How do you get a grip on a protein surface where oily side chains lie right beside charged and polar ones? Covering the first kind sheds water favorably, while covering the second has a cost unless the binder supplies new partners. That is the problem posed by this largely helical site on a bacterial HigA family addiction module antidote protein.

The target sequence: MERRPVHPGSVFLEDVMKPLNLSVTDAARMLGVSRKTLSEFVNEKASLSPEMALRISKATNTSAESWLNMQLKLTIWNARQHEPDNVIPFPLAV

The starting minibinder, 85 residues long: MSIEEAIEKYKKQTKEYLGKEEISNSELSLLALNFGLFFQKVFGVDYEEAKKVLFELVEENSPDEREKKVDELIEEYKKLKEEEQ

Predicted starting complex, target first:
Amino acid sequence: MERRPVHPGSVFLEDVMKPLNLSVTDAARMLGVSRKTLSEFVNEKASLSPEMALRISKATNTSAESWLNMQLKLTIWNARQHEPDNVIPFPLAV
Amino acid sequence: MSIEEAIEKYKKQTKEYLGKEEISNSELSLLALNFGLFFQKVFGVDYEEAKKVLFELVEENSPDEREKKVDELIEEYKKLKEEEQ
Repeated sequence: MERRPVHPGSVFLEDVMKPLNLSVTDAARMLGVSRKTLSEFVNEKASLSPEMALRISKATNTSAESWLNMQLKLTIWNARQHEPDNVIPFPLAV
Repeated sequence: MSIEEAIEKYKKQTKEYLGKEEISNSELSLLALNFGLFFQKVFGVDYEEAKKVLFELVEENSPDEREKKVDELIEEYKKLKEEEQ
């Protein structure tokens, strides 16, 4: 059984903001987003958007794609917890 | 960005810090972040597991050996990735 992948908001809070002593207010200002937007992200209420990934990438000199890949793993994991039961397989001839 | 370009960018970004006799808490956090993001994206390693590997590598190895150990890990994972193809 695969464990729940880490949420990129939690990583940003714990591994970026806290070590740099950045409040949500200050980090939001420096990222150019509202405090509400950042708060929802770091509290795992919102997924990572491509726009936010680019802002974080620029602010931290990290790869936006790396952050989005982390979100992708979580998104797929979440979807698998509620797998659809109304899908008919396509008749594949292989 | 190619896997080789990603590897070179990661090595360039972390080389200075890996070899330090004294690594500050913020520097260690940066190393762990970069290591975790790199290994998770390039090799599919779980982010939290990758961080644990980095913390152990820094603790268990002298400054002079850390870069070599990271290089060895990267080559090991490249080999494993090639074998999946």

Nothing here is measured: structures and binding effects alike are computational predictions. Every swap is in the binder, and each variant is compared with the parent sequence, meaning the best design so far.

Binder Leu37, on helix 2, rests against target Thr62, Ser66 and Trp67, while loop residue Gly44 grazes target Lys73. Would L37S/G44Q change binding? Yes, it is predicted to be far weaker, with no reliable docked arrangement. Losing leucine's nonpolar bulk is a plausible cause, though the swaps aren't separated.

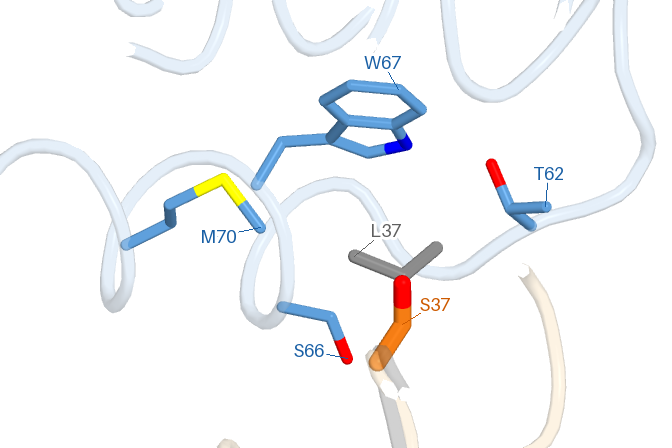
L37S overlaid on the parent's pose by target Thr62, Ser66 and Trp67, with the old side chain gray, the new one orange and target residues blue. In every panel, a dashed line is a polar contact in that particular model; a bond that most other predictions lack is treated as absent in the text.

Binder Leu33 lies against target Val16 and Trp67, and Lys51, on helix 3, forms a salt bridge with target Asp15. Following L33H/K51R, how does the binder compare? It fares far worse computationally and finds no convincing placement. Arginine keeps the charge, so suspicion leans toward polar histidine in a greasy spot.

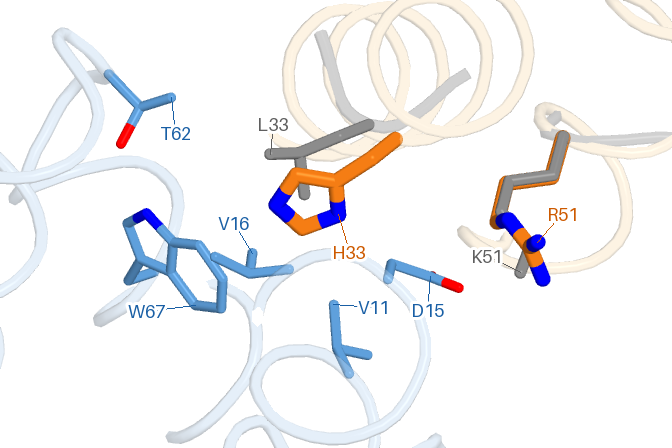
L33H/K51R overlaid on the parent's pose near target Asp15, Val16 and Trp67.

Binder Ser29 hydrogen-bonds to the target's Asp15 backbone and touches Pro19, while binder Glu48 sits near Asp15's like charge. Is S29D/E48R likely to strengthen binding? No, the prediction is that it weakens. Asp29 loses the hydrogen bond, and Arg48 reaches target Val6 and the Arg4 backbone but also approaches Arg3, perhaps trading one repulsion for another.

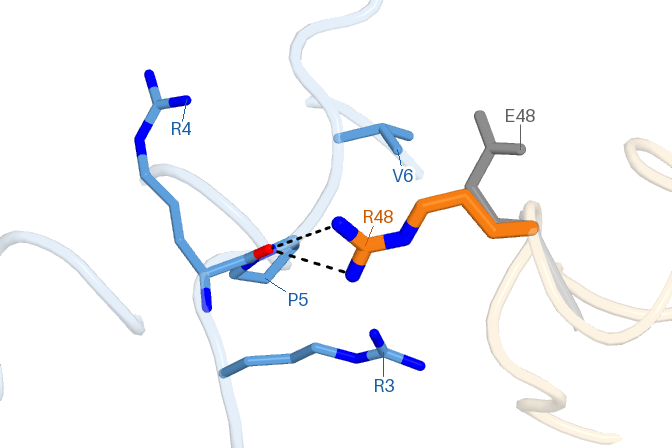
E48R beside target Arg3, Arg4 and Val6.

Would G44E/K51Q, replacing the glycine near target Lys73 and the lysine paired with target Asp15, make the binder better? Probably not; it looks worse in the model. Glu44 finds no lasting partner, and Gln51 offers Asp15 a neutral hydrogen bond, probably a poor substitute for a salt bridge.

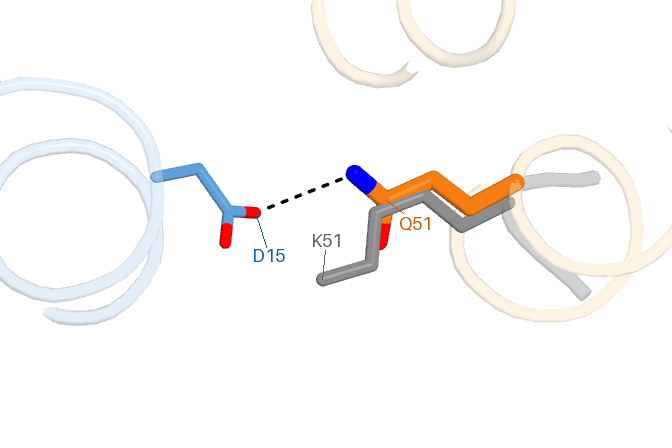
K51Q beside target Asp15.

After S29L alone removes the hydroxyl bonded to target Asp15's backbone, does the binder hold on more or less avidly? Less avidly, the prediction suggests. Leu29 still touches target Pro19 but, like aspartate, lacks serine's hydrogen bond, which seems worth more than added bulk.

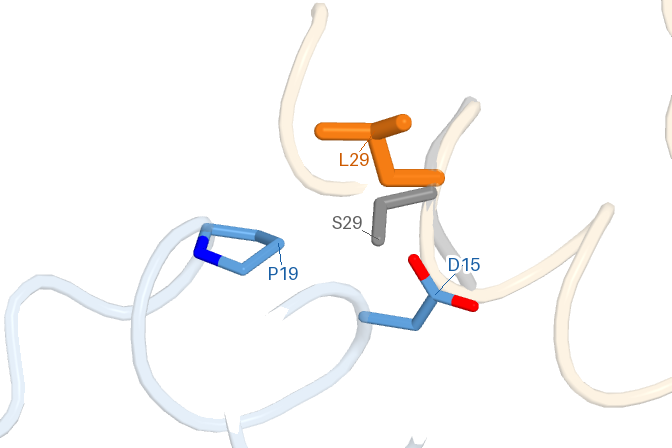
S29L with target Asp15 and Pro19.

Binder Gln13, on helix 1, hydrogen-bonds to target Asn61's backbone. Binder Tyr47 nestles among target Val6, Val11 and Met70 and hydrogen-bonds to Asp15. Does Q13L/Y47M gain or lose affinity? It is predicted to lose a great deal, leaving no trustworthy complex. Both side-chain hydrogen bonds and an aromatic ring are removed together, so either swap could be responsible.

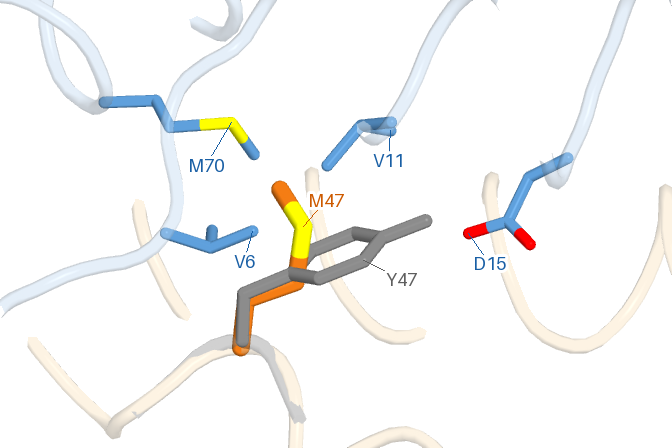
Y47M overlaid on the parent's pose among target Val6, Val11, Asp15 and Met70.

Would K51S, changing only the salt-bridge partner of target Asp15, alter binding? Yes, computed binding is far weaker, and the binder's placement becomes uncertain. This isolates Lys51 as important, presumably because it has both the reach and the charge that serine lacks.

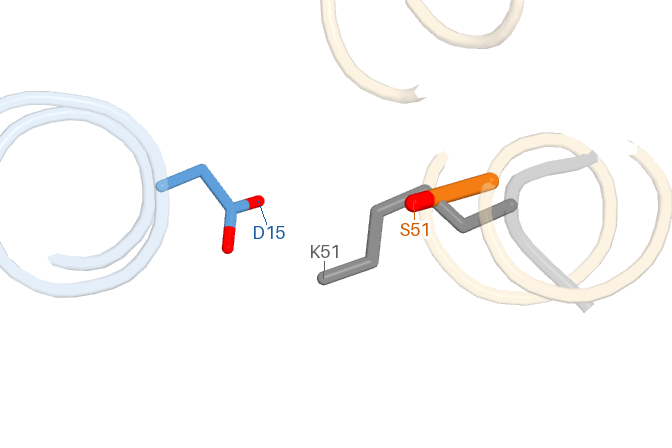
K51S with target Asp15.

Binder Lys41, on helix 2, leans on target Glu65 and Ser66. Following K41Y, how does binding compare with the parent sequence? It is predicted to be better. Tyr41 keeps both neighbors and adds target Asn69, suggesting that a broad ring covers this stretch of helix more fully. K41Y is carried forward.

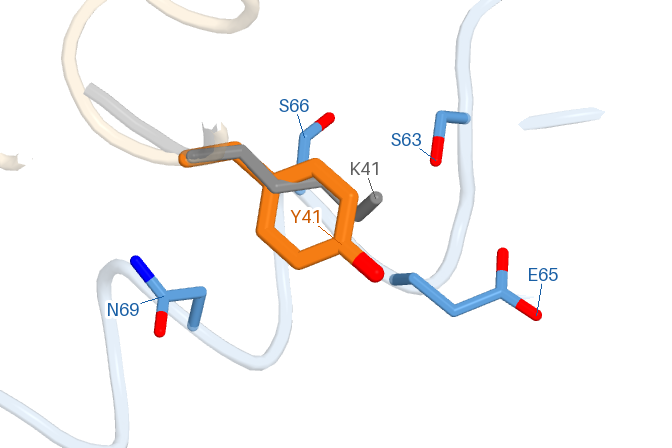
K41Y against target Glu65, Ser66 and Asn69.

Binder Gln40 hydrogen-bonds to target Asn69 and the Ser66 backbone, touches Met70, and bonds through its own backbone to Lys73. Binder Glu49 has no regular partner. Is Q40V/E49Q likely to strengthen binding? No, it is expected to weaken it greatly. Val40 touches only Lys73 and Gln49 stays uninvolved, so the shorter, nonpolar valine is the likelier culprit.

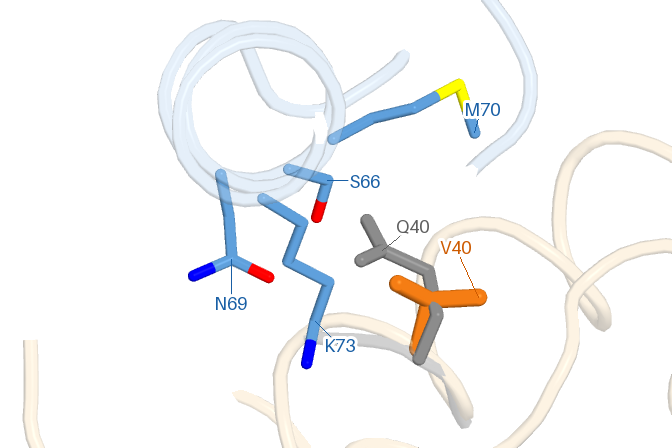
Q40V near target Ser66, Asn69, Met70 and Lys73.

Would Q40Y/G44D, replacing that same glutamine and a glycine whose backbone now bonds to target Lys73, make the binder better? Probably, yes, by the prediction. Tyr40 lies against target Met70 and Lys73, and Asp44 forms a salt bridge with Lys73. Ring packing and charge pairing may together outweigh the lost hydrogen bonds. Both swaps join the parent sequence.

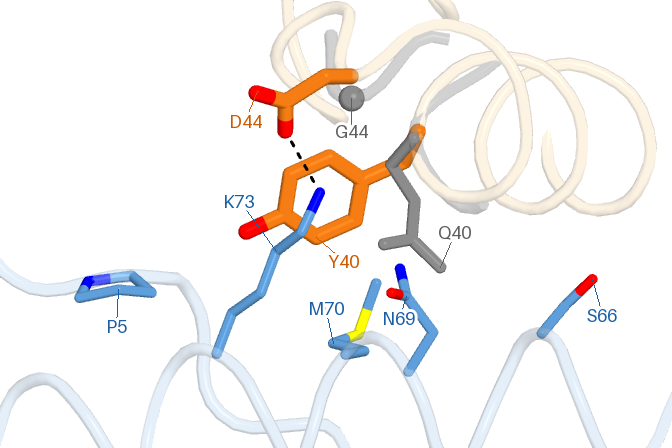
Q40Y/G44D with target Asn69, Met70 and Lys73.

Binder Ser26 skims target Pro19 and Leu20, while Glu59, on helix 3, makes no sustained contact. After S26A/E59K, is binding more or less avid? More avid, according to the model. Ala26 only brushes Leu20 and Lys59 finds no partner, so the contacts don't explain the gain. Both swaps are kept.

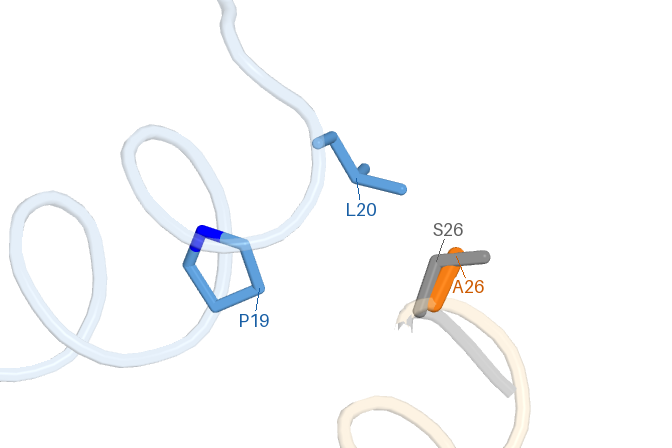
S26A near target Pro19 and Leu20.

Binder Asn34 lightly touches target Thr60, Asn61 and Thr62, and Tyr40 covers target Met70 and Lys73. Does N34R/Y40E gain or lose affinity? Predicted affinity drops sharply. Yet Arg34 bonds to the target backbone, and Glu40 bonds to target Asn69 and pairs with Lys73. Stripping water from these charges may cost more than they repay. Binder Met1 and Lys9 also lose the contacts they make in the parent around target Ser63 and Glu65.

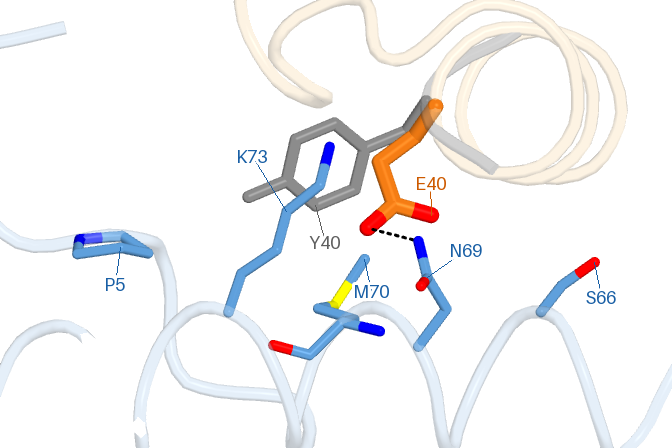
Y40E with target Asn69, Met70 and Lys73.

Would Y41N, removing the ring that spans target Glu65, Ser66 and Asn69, change binding? Yes, modelled binding is far weaker. Asn41 hydrogen-bonds to Ser66's backbone and to Asn69 but leaves Glu65, and the binder's Met1 and Lys9 contacts vanish. Coverage seems to matter more here than hydrogen bonds.

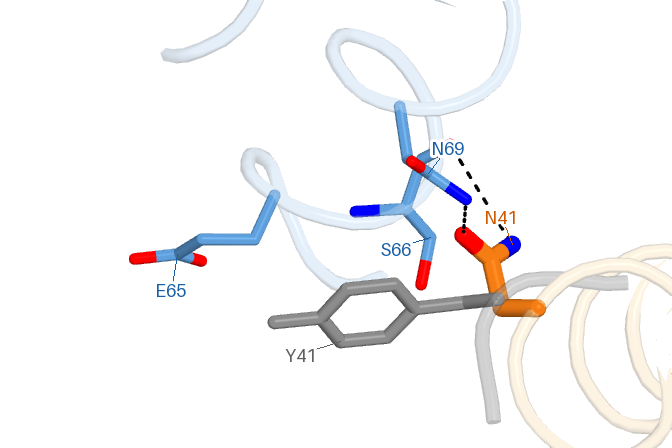
Y41N against target Glu65, Ser66 and Asn69.

Binder Ser2 and Ile23 sit in loops, neither consistently touching the target. Following S2T/I23L, how does the binder compare? It is predicted to bind comparably. The new residues are just as uninvolved, as one might expect of conservative swaps outside the interface, and the parent sequence stands.

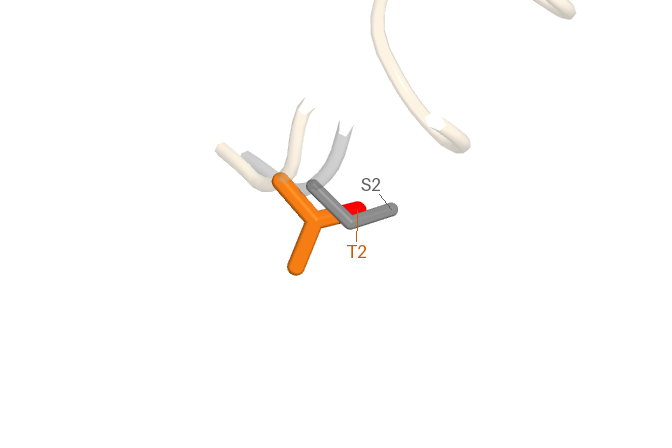
S2T, with no target residue close enough to draw.

Is N34S/K51A, which shortens the side chains near target Thr62 and paired with target Asp15, likely to strengthen binding? No, it is predicted to weaken it. Ser34 just grazes Thr62, and Ala51 loses hold of Asp15. The missing salt bridge is the likely reason, in keeping with the other neutral replacements for Lys51.

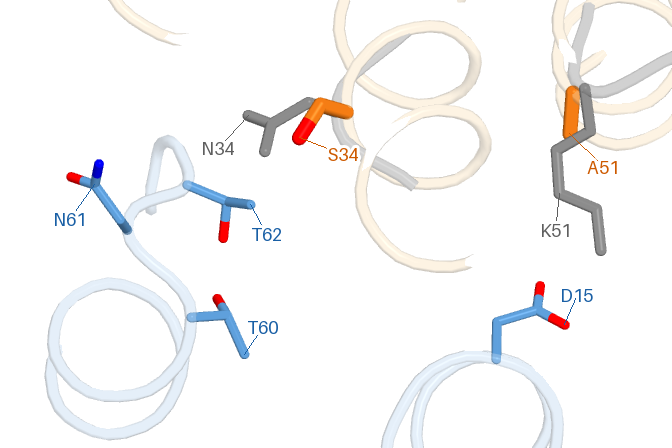
N34S/K51A with target Asp15, Thr60, Asn61 and Thr62.

Would L37F, enlarging the leucine seated against target Thr62, Ser66 and Trp67, make the binder better? Probably not; the prediction is far worse. Phe37 exchanges Thr62 for target Met70, and binder Met1 and Lys9 lose their contacts. The ring may be too bulky to let the binder seat as before.

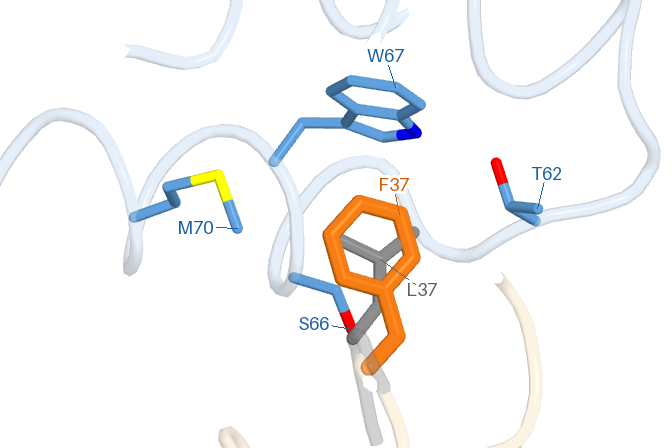
L37F among target Thr62, Ser66, Trp67 and Met70.

After Y41Q replaces the ring over target Glu65, Ser66 and Asn69, is binding more or less avid? Less avid, in the model. Gln41 hydrogen-bonds to Ser66 and touches Asn69 but gives up Glu65, again suggesting that an amide cannot match tyrosine's breadth.

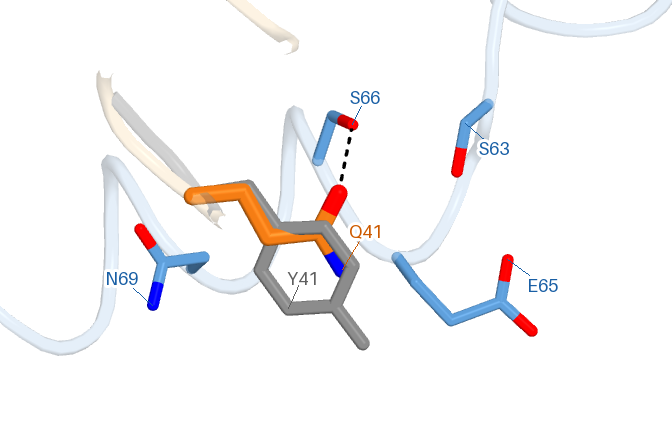
Y41Q against target Glu65, Ser66 and Asn69.

Binder Lys9 touches target Ser63 and pairs with Glu65, while Leu37 sits against target Thr62, Ser66 and Trp67. Does K9R/L37P gain or lose affinity? It is predicted to lose heavily, and no dependable complex emerges. Proline probably disrupts helix 2, though a contribution from Arg9 can't be excluded.

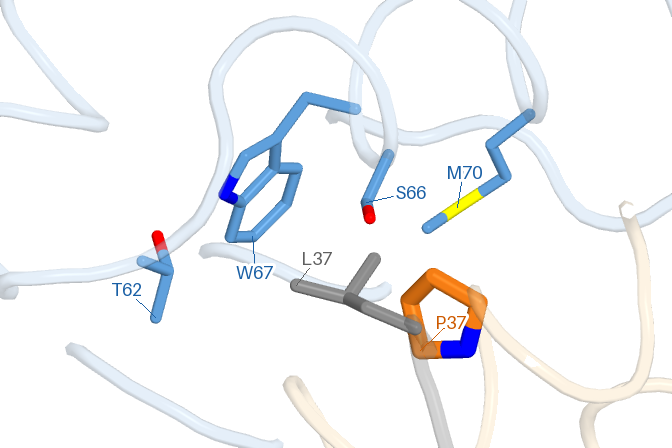
L37P near target Thr62, Ser66 and Trp67.

The best design overall carries S26A/Q40Y/K41Y/G44D/E59K. It is predicted to bind far better than the starting design, with a confidently modelled interface.

Its sequence: MSIEEAIEKYKKQTKEYLGKEEISNAELSLLALNFGLFFYYVFDVDYEEAKKVLFELVKENSPDEREKKVDELIEEYKKLKEEEQ

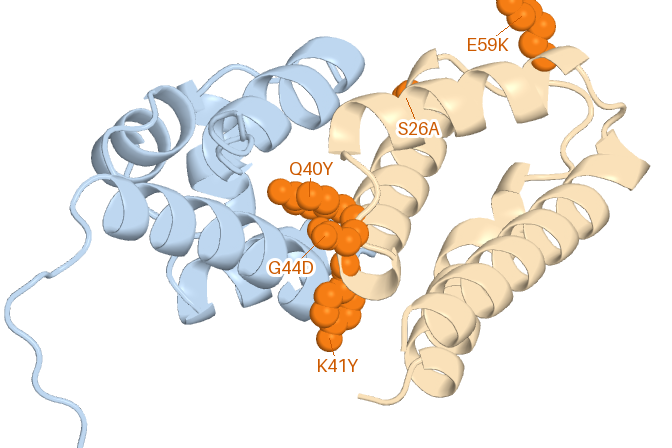
The final complex, with the target pale blue, the binder pale orange and side chains that differ from the start as orange spheres.

So what does this target want? The predictions favor a nonpolar center on binder helix 2, with leucines at 33 and 37 against target Thr62 and Trp67. Beside it they favor tyrosine at 41 across target Glu65, Ser66 and Asn69, and the combination of Tyr40 and Asp44 around target Lys73. Target Asp15 is best served by binder Lys51 for its charge, Ser29 for its backbone, and Tyr47, which hydrogen-bonds to it while covering nearby nonpolar residues. Binder Lys9 and Gln13 add polar contacts from helix 1, though neither is tested alone.

The predictions argue against neutralizing position 51, removing the hydroxyl at 29, changing leucine's size or shape at 37, and trading the rings at 40 and 41 for smaller polar groups, even ones that add hydrogen bonds.